The target was a DUF2835 domain-containing protein from Alteromonadales, possibly a single domain of it.

Target sequence: MQTEFYINLSYQQMLPYYQGSLQHVEVRDRLGRVLHIHARHFRSYFSPSGIQGLFRIQLSENGEFLSLQRISS

Starting nanobody, numbered sequentially along the chain: QVQLVESGGGLVQAGGSLRLSCAVSGRTSSIVAMGWFRQAPGKEREFVAGISWSGRNTYVADSAKGRFTISRDNAKNSVYLQMDSLKPEDTALYYCAAIKLAVLVQLDRESKYDYWGQGTQVTVSS

The two are predicted to dock like this:
């Protein structure tokens, strides 16, 4: 299964995920479904400007995490 | 390894209010969402309301919209269902349920709920 979602976190909003005090990012996909994604999958996208972009996630048939990619800023 | 205990049910007059509580114990770190379901005699169990563990995402069934509110208490590992403007049609056994760790969280899908309480009876008299 594949779906897409948008993220717009400022630096201050990103910090708890970078520091580890919040472990999961909760977002809605384009269909309004709730996604609960471990923050470690965003590590390469952390920046001084926070995290922004349209992301694509792939899940297994059992709903397990397979991959995460930013596909546009 | 997660246990759910409902409380707050009882007998109430039509138009009245009740607040149901669901106490969550055990490995609560594996829970990503909670929900309330109900089953009236002779009917299939139906979704009432759901809430993500963060509290940011809620969904209330059309039959309860505007009358029932779901909320979560971070400090007490508890989920509540505030039921206002109760009708005799709301009479049912109310179940608390929880969704185990999952990336896609589907609040209104009964089959996605892994843990279930034993239920608390709500009876609304006319």
């Amino acid at each position: 299964m594949q779906t897409e979602f948008y993220i717009n976190l400022s630096y201050q909003q990103m910090l708890p995920y970078y520091q580890g005090s919040l472990q999961h990012v909760e977002v809605r996909d384009r269909l309004g479904r709730v996604l609960h994604i471990h923050a470690r999958h965003f590590r390469s996208y952390f920046s001084p400007s926070g995290i922004q972009g349209l992301f694509r996630i792939q899940l297994s048939e059992n709903g397990e995490f397979l991959s995460l990619q930013r596909i546009s800023s | 390894q997660v246990q759910l205990v409902e409380s707050g049910g009882g007998l109430v007059q039509a138009g009245g209010s009740l607040r149901l509580s669901c106490a969550v114990s055990g490995r609560t770190s594996s829970i990503v969402a909670m929900g309330w379901f109900r089953q009236a005699p002779g009917k299939e169990r139906e979704f009432v309301a759901g809430i993500s563990w963060s509290g940011r995402n809620t969904y209330v069934a059309d039959s309860a919209k505007g009358r029932f509110t779901i909320s979560r208490d971070n400090a007490k590992n508890s989920v509540y269902l505030q039921m206002d403007s109760l009708k005799p049609e709301d009479t049912a056994l109310y179940y608390c349920a929880a969704i185990k760790l999952a990336v896609l969280v589907q609040l209104d899908r009964e089959s996605k709920y892994d843990y279930w309480g034993q239920g608390t009876q709500v009876t609304v008299s006319s």

All structures and binding effects described here were computed, and none was measured.

## Design 1: S54A

The edit S54A removed a hydroxyl in the binder's CDR2 that hydrogen-bonded to target E26. It was judged a loss for predicted binding, and the variant could not be placed reliably on the target. Alanine has no side-chain donor to offer a carboxylate, which probably explained the loss.

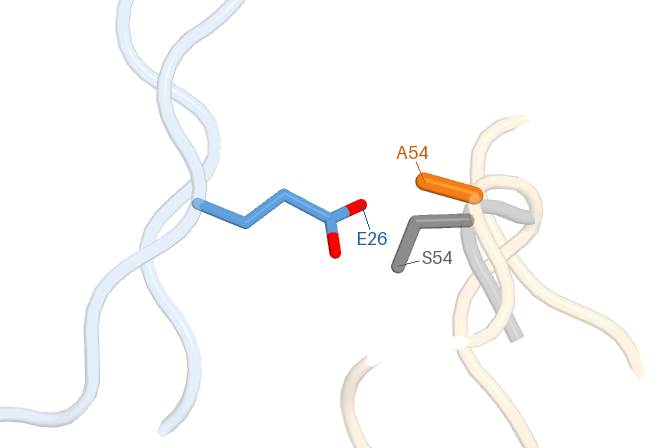
S54A beside target E26, with the old side chain in gray, the new one in orange and the target in blue. Throughout, dashed lines are the polar contacts of just the one model drawn; the description keeps to bonds found in a majority of the models.

## Design 2: S54G

S54G removed the same partner of target E26 from the starting design, this time leaving no side chain. The model estimated that it diminished binding, and the pose was again uncertain. Glycine and alanine differ in flexibility but both lack the hydroxyl, pointing to that group as the useful feature.

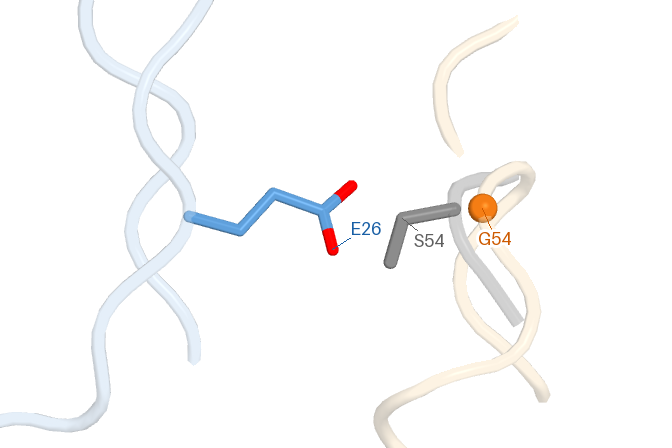
S54G beside target E26.

## Design 3: V105P

In CDR3, binder V105 rested against target V34 and shared a backbone hydrogen bond with it. The V105P variant was predicted to bind less tightly than the starting design, and no dependable pose emerged. Proline lacks an amide hydrogen and restricts the backbone, so it plausibly disrupted pairing with the target strand.

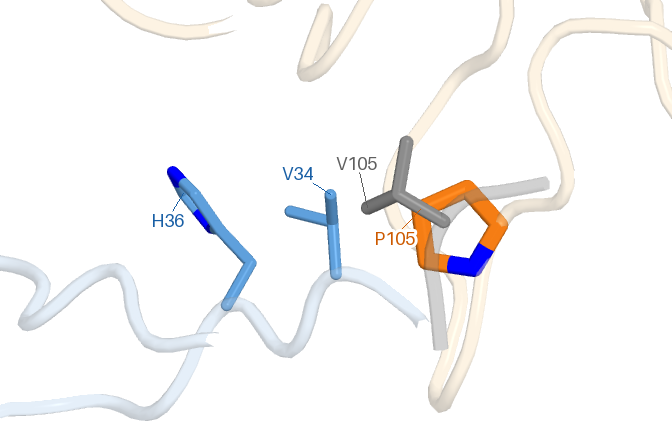
V105P, laid onto the earlier design's pose, with target V34 and H36.

## Design 4: V32S

V32S replaced a CDR1 valine that lay against target H36. The computed verdict was an improvement, making this the best design so far. The serine hydrogen-bonded to H36, which also gained a contact with binder V105. A small polar side chain seemed to suit the space beside the imidazole ring.

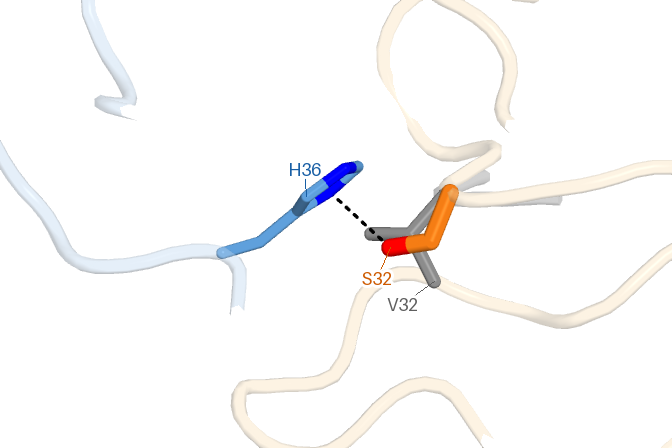
V32S beside target H36.

## Design 5: S32L+N57P

S32L+N57P changed the new partner of target H36 and a CDR2 asparagine that hydrogen-bonded to target E26 and R28 while touching R28 and V34. Predicted binding deteriorated sharply, and the binder's placement became unclear. Leucine may have crowded the histidine, and proline could not reproduce the asparagine's bonds, but the two effects were inseparable.

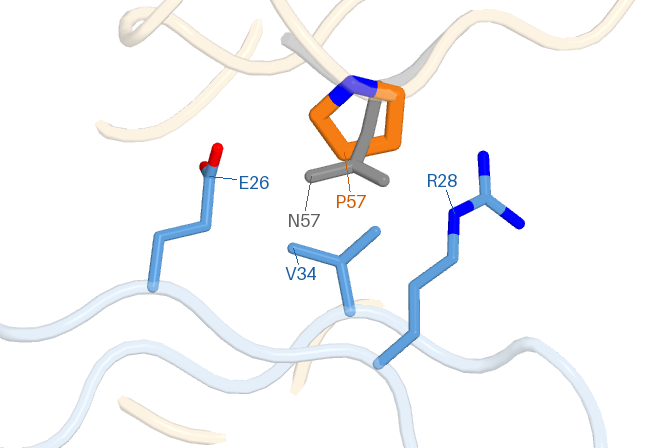
N57P, laid onto the earlier design's pose, with target E26, R28 and V34.

## Design 6: V103A

V103A shortened a CDR3 residue that touched target L59 and paired with the backbone of target H36. Engagement was expected to be severely impaired, and no trustworthy pose was found. Alanine can still make backbone bonds, so in this version of the loop the valine's nonpolar contact may have been needed to seat it.

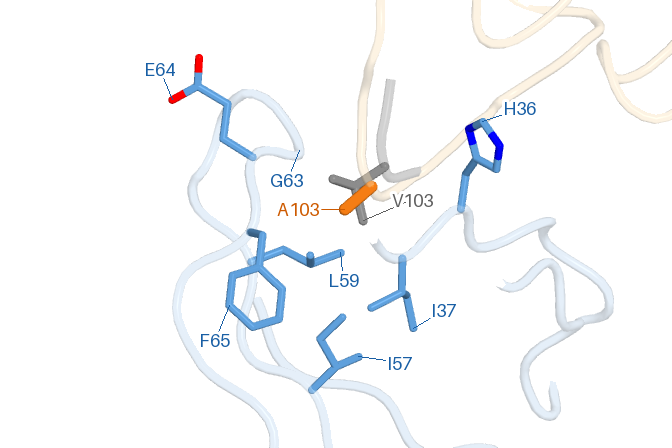
V103A among target residues including H36, L59 and F65.

## Design 7: N57F

N57F put an aromatic ring in place of the asparagine bonded to target E26 and R28. This was a gain for predicted binding, and the variant became the best design so far, carrying V32S+N57F.

The ring lay across target E26, V27, R28 and V34. The backbones of binder W53 and S54 gained hydrogen bonds to E26, and binder S32 now nestled against H36. Charged residues have nonpolar stems, and covering these together with V34 was apparently worth more than the asparagine's hydrogen bonds.

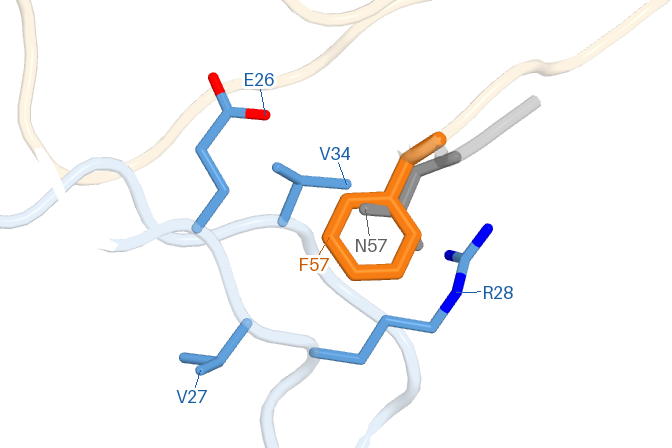
N57F with target E26, V27, R28 and V34.

## Design 8: V103F

V103F enlarged the binder residue that touched target L59 and bonded to the H36 backbone. The model estimated that it greatly diminished binding, leaving the pose unresolved. The ring may have been too large to fit while the backbones stayed paired.

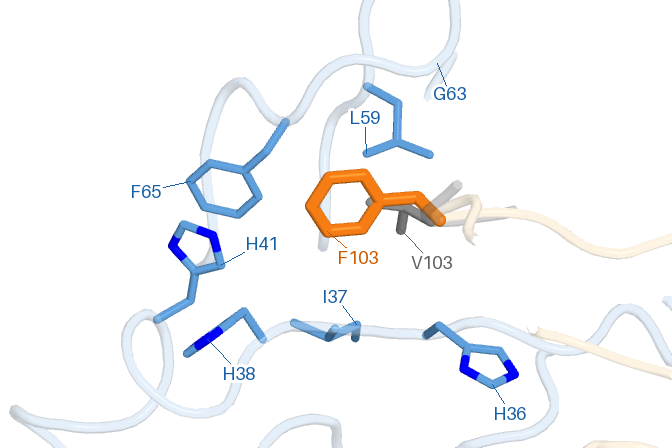
V103F among target residues including H36, L59 and F65.

## Design 9: T58S+L104N

Binder T58 only grazed target R28, whereas binder L104 lay against target M1 and R33. The T58S+L104N variant was predicted to bind far less tightly than the best design so far, and it had no well-defined placement. Trading leucine's nonpolar surface for an amide was the likelier cause, although neither edit was tested alone.

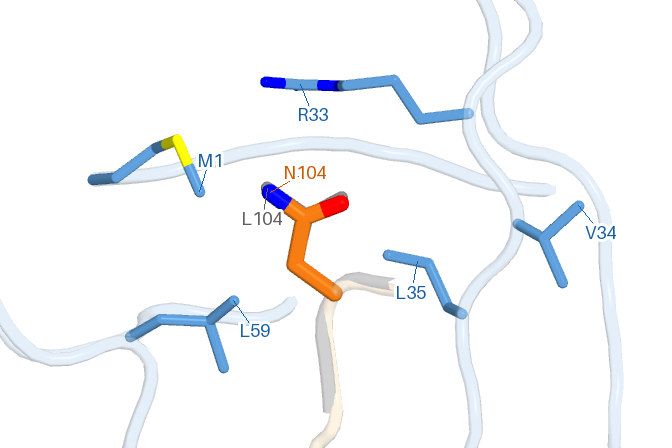
L104N with target M1, R33, V34, L35 and L59.

## Design 10: Q106E

Q106E added a negative charge at a CDR3 position that had no consistent contact with the target. The computed verdict was essentially no change, and the edit was not kept. The glutamate also found no lasting partner, probably leaving its charge little to act on.

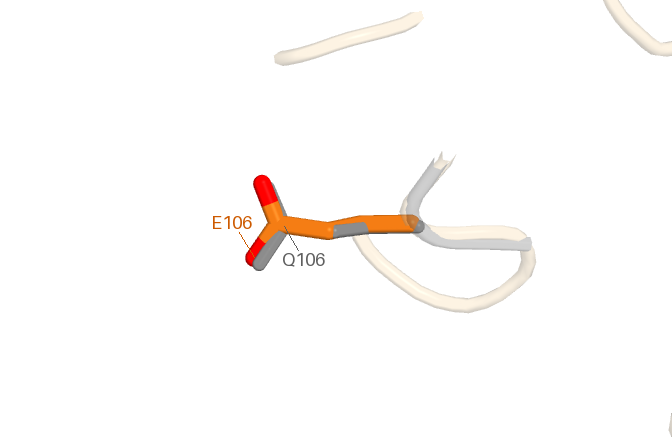
Q106E, with no target residue near enough to be drawn.

## Design 11: I31E+L101N

I31E+L101N replaced a CDR1 isoleucine that brushed target H36 and a CDR3 leucine that touched target H24. Predicted binding held roughly steady, and neither edit was carried forward.

Neither new residue kept a regular target contact, and binder S32 and S54 lost packing against H36 and E26, respectively. Binder W53, however, settled against target E26 and V34 and hydrogen-bonded to H36. These gains and losses may have cancelled.

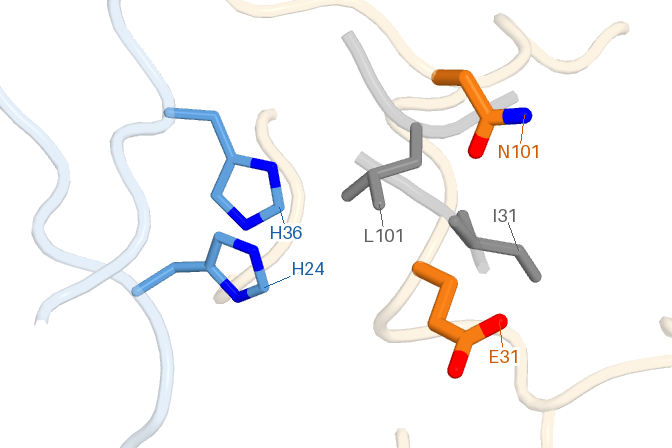
I31E+L101N with target H24 and H36.

## Design 12: S32I+F57N

S32I+F57N enlarged the residue beside target H36 and removed the ring covering target E26, V27, R28 and V34. Engagement was expected to be heavily impaired, and the model settled on no convincing arrangement. Crowding at the histidine and loss of the aromatic cover could both have contributed.

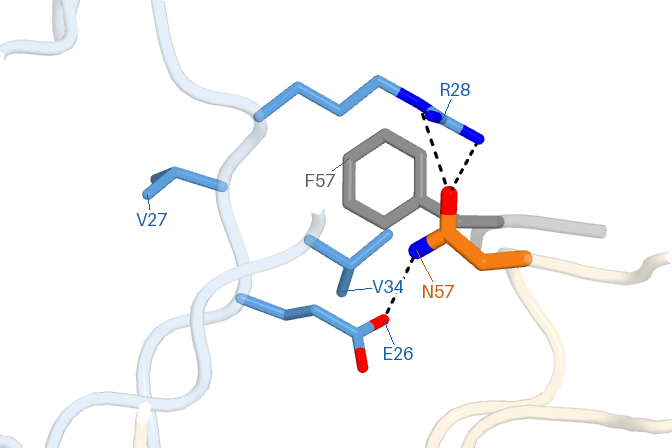
F57N with target E26, V27, R28 and V34.

## Design 13: S32T

S32T added one methyl group to the serine lying against target H36. It was judged a loss for predicted binding. Threonine still touched the histidine, but the backbone of binder W53 lost its bond to target E26. A hydroxyl alone therefore seemed insufficient, and the extra branch may have nudged the neighboring CDR2.

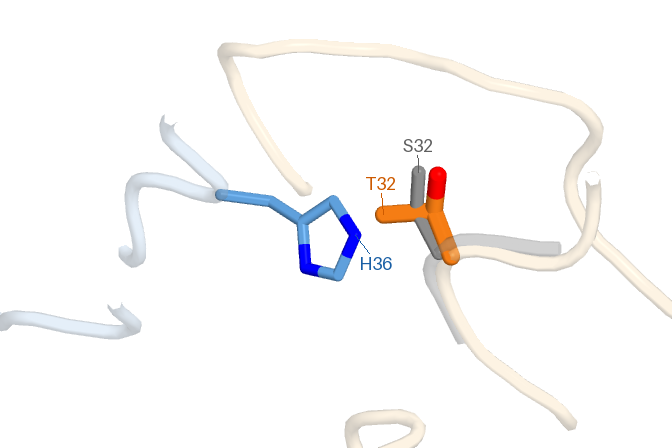
S32T beside target H36.

## Design 14: A102N+V103A

A102N+V103A changed adjacent CDR3 residues: an alanine that skimmed target H36, and the valine that touched target L59 and paired with the H36 backbone. The model estimated that the pair boosted binding, and both edits joined the best design so far.

Binder N102 hydrogen-bonded to the backbone of target N62 and E64 and lay against G63 and E64. Binder A103 kept the bond to H36, added a backbone bond to G63 and touched target F65. Binder L104 lost contact with target M1 but gained packing and a backbone bond with G63.

V103A without A102N had been strongly unfavorable in an earlier design. Here the asparagine may have anchored the target's loop while the small alanine let it approach. A102N was never tested alone, so the credit belonged to the pair.

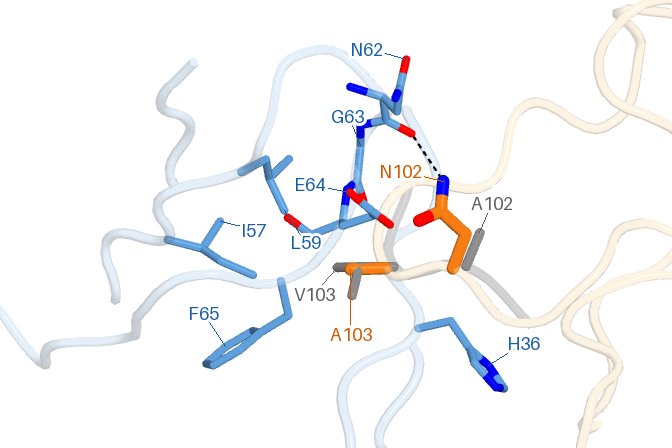
A102N+V103A with target residues including H36, N62, G63, E64 and F65.

## Design 15: F57N

F57N, now as a single edit, removed the ring spanning target E26, V27, R28 and V34. The variant was predicted to bind much less tightly than the best design so far. Asparagine restored its hydrogen bonds to E26 and R28 and touched R28 and V34, but the V27 contact and the backbone bond from binder S54 to E26 disappeared. This supported the inference that broad coverage mattered more here than polar pairing.

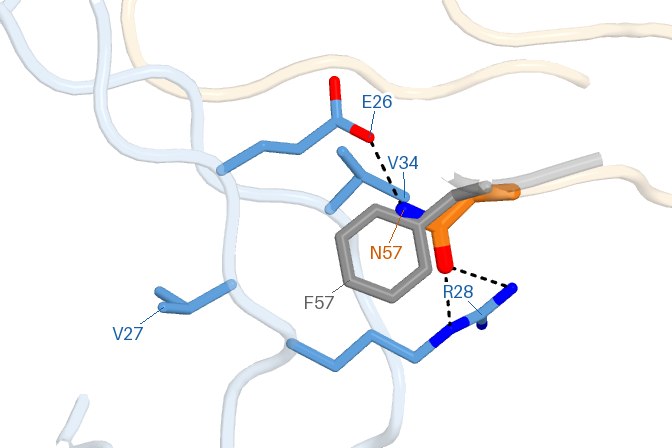
F57N with target E26, V27, R28 and V34.

## Design 16: S32V

S32V returned the binder residue beside target H36 to valine. The computed verdict was impairment. Valine kept the histidine contact, but the backbone of binder S54 lost its bond to target E26. As with threonine, a branched side chain here appeared to disturb the fit of CDR2.

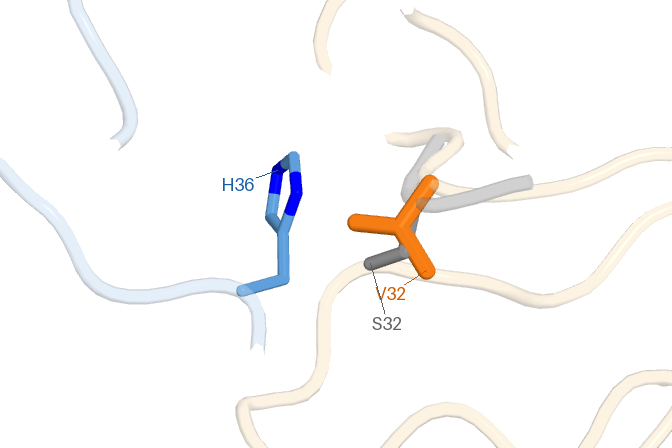
S32V beside target H36.

## Design 17: V105A+L107Y

Binder V105 paired with the backbone of target V34 and touched V34 and H36, while binder L107 made only glancing contact with V34. With V105A+L107Y, predicted binding deteriorated greatly, and the pair was dropped.

Alanine preserved the backbone bond but lost both packing contacts. Tyrosine leaned against V34, and binder L104 lost its packing against target G63. The new ring apparently did not make up for the missing valine, though it may also have displaced the loop itself.

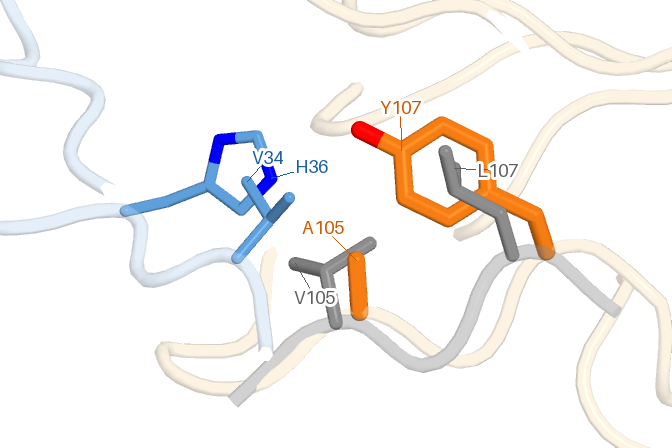
V105A+L107Y with target V34 and H36.

## What the predictions favored

The best design overall was design 14, carrying V32S+N57F+A102N+V103A. Its predicted binding was far better than that of the starting nanobody, with moderate confidence in the modelled interface.

Final sequence: QVQLVESGGGLVQAGGSLRLSCAVSGRTSSISAMGWFRQAPGKEREFVAGISWSGRFTYVADSAKGRFTISRDNAKNSVYLQMDSLKPEDTALYYCAAIKLNALVQLDRESKYDYWGQGTQVTVSS

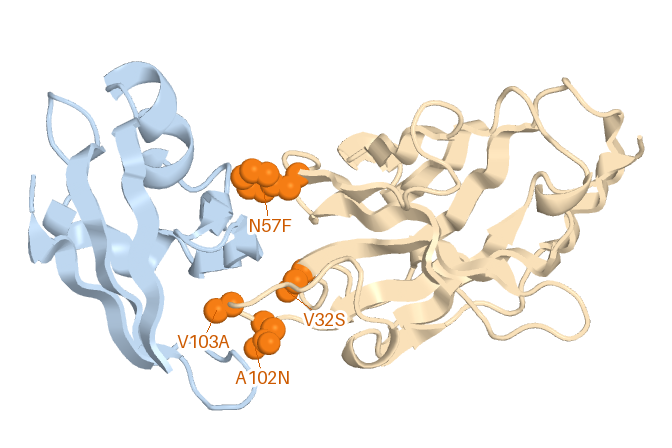
The final complex, with the target in pale blue, the binder in pale orange and the changed side chains as orange spheres.

The predictions favored a CDR3 whose backbone paired with target V34, H36 and G63 through binder positions 103 to 105. Valine at 105 covered V34 and H36, and leucine at 104 met target R33 and G63. Asparagine at 102 together with alanine at 103 engaged the target loop from N62 to F65.

In CDR2, they favored an aromatic ring at 57 over target E26, V27, R28 and V34, with serines at 52 and 54 hydrogen-bonding to E26. In CDR1, the small, unbranched serine at 32 was the best neighbor tried for target H36.

They disfavored removing the hydroxyl at binder position 54, enlarging 32, restoring asparagine at 57, and placing proline at 105. At 103, phenylalanine fared poorly, as did alanine without N102. A polar residue at 104 and a smaller one at 105 were also suspect, though each was tried only alongside another edit. Changes at binder positions 31, 101 and 106 were tolerated but brought no predicted gain.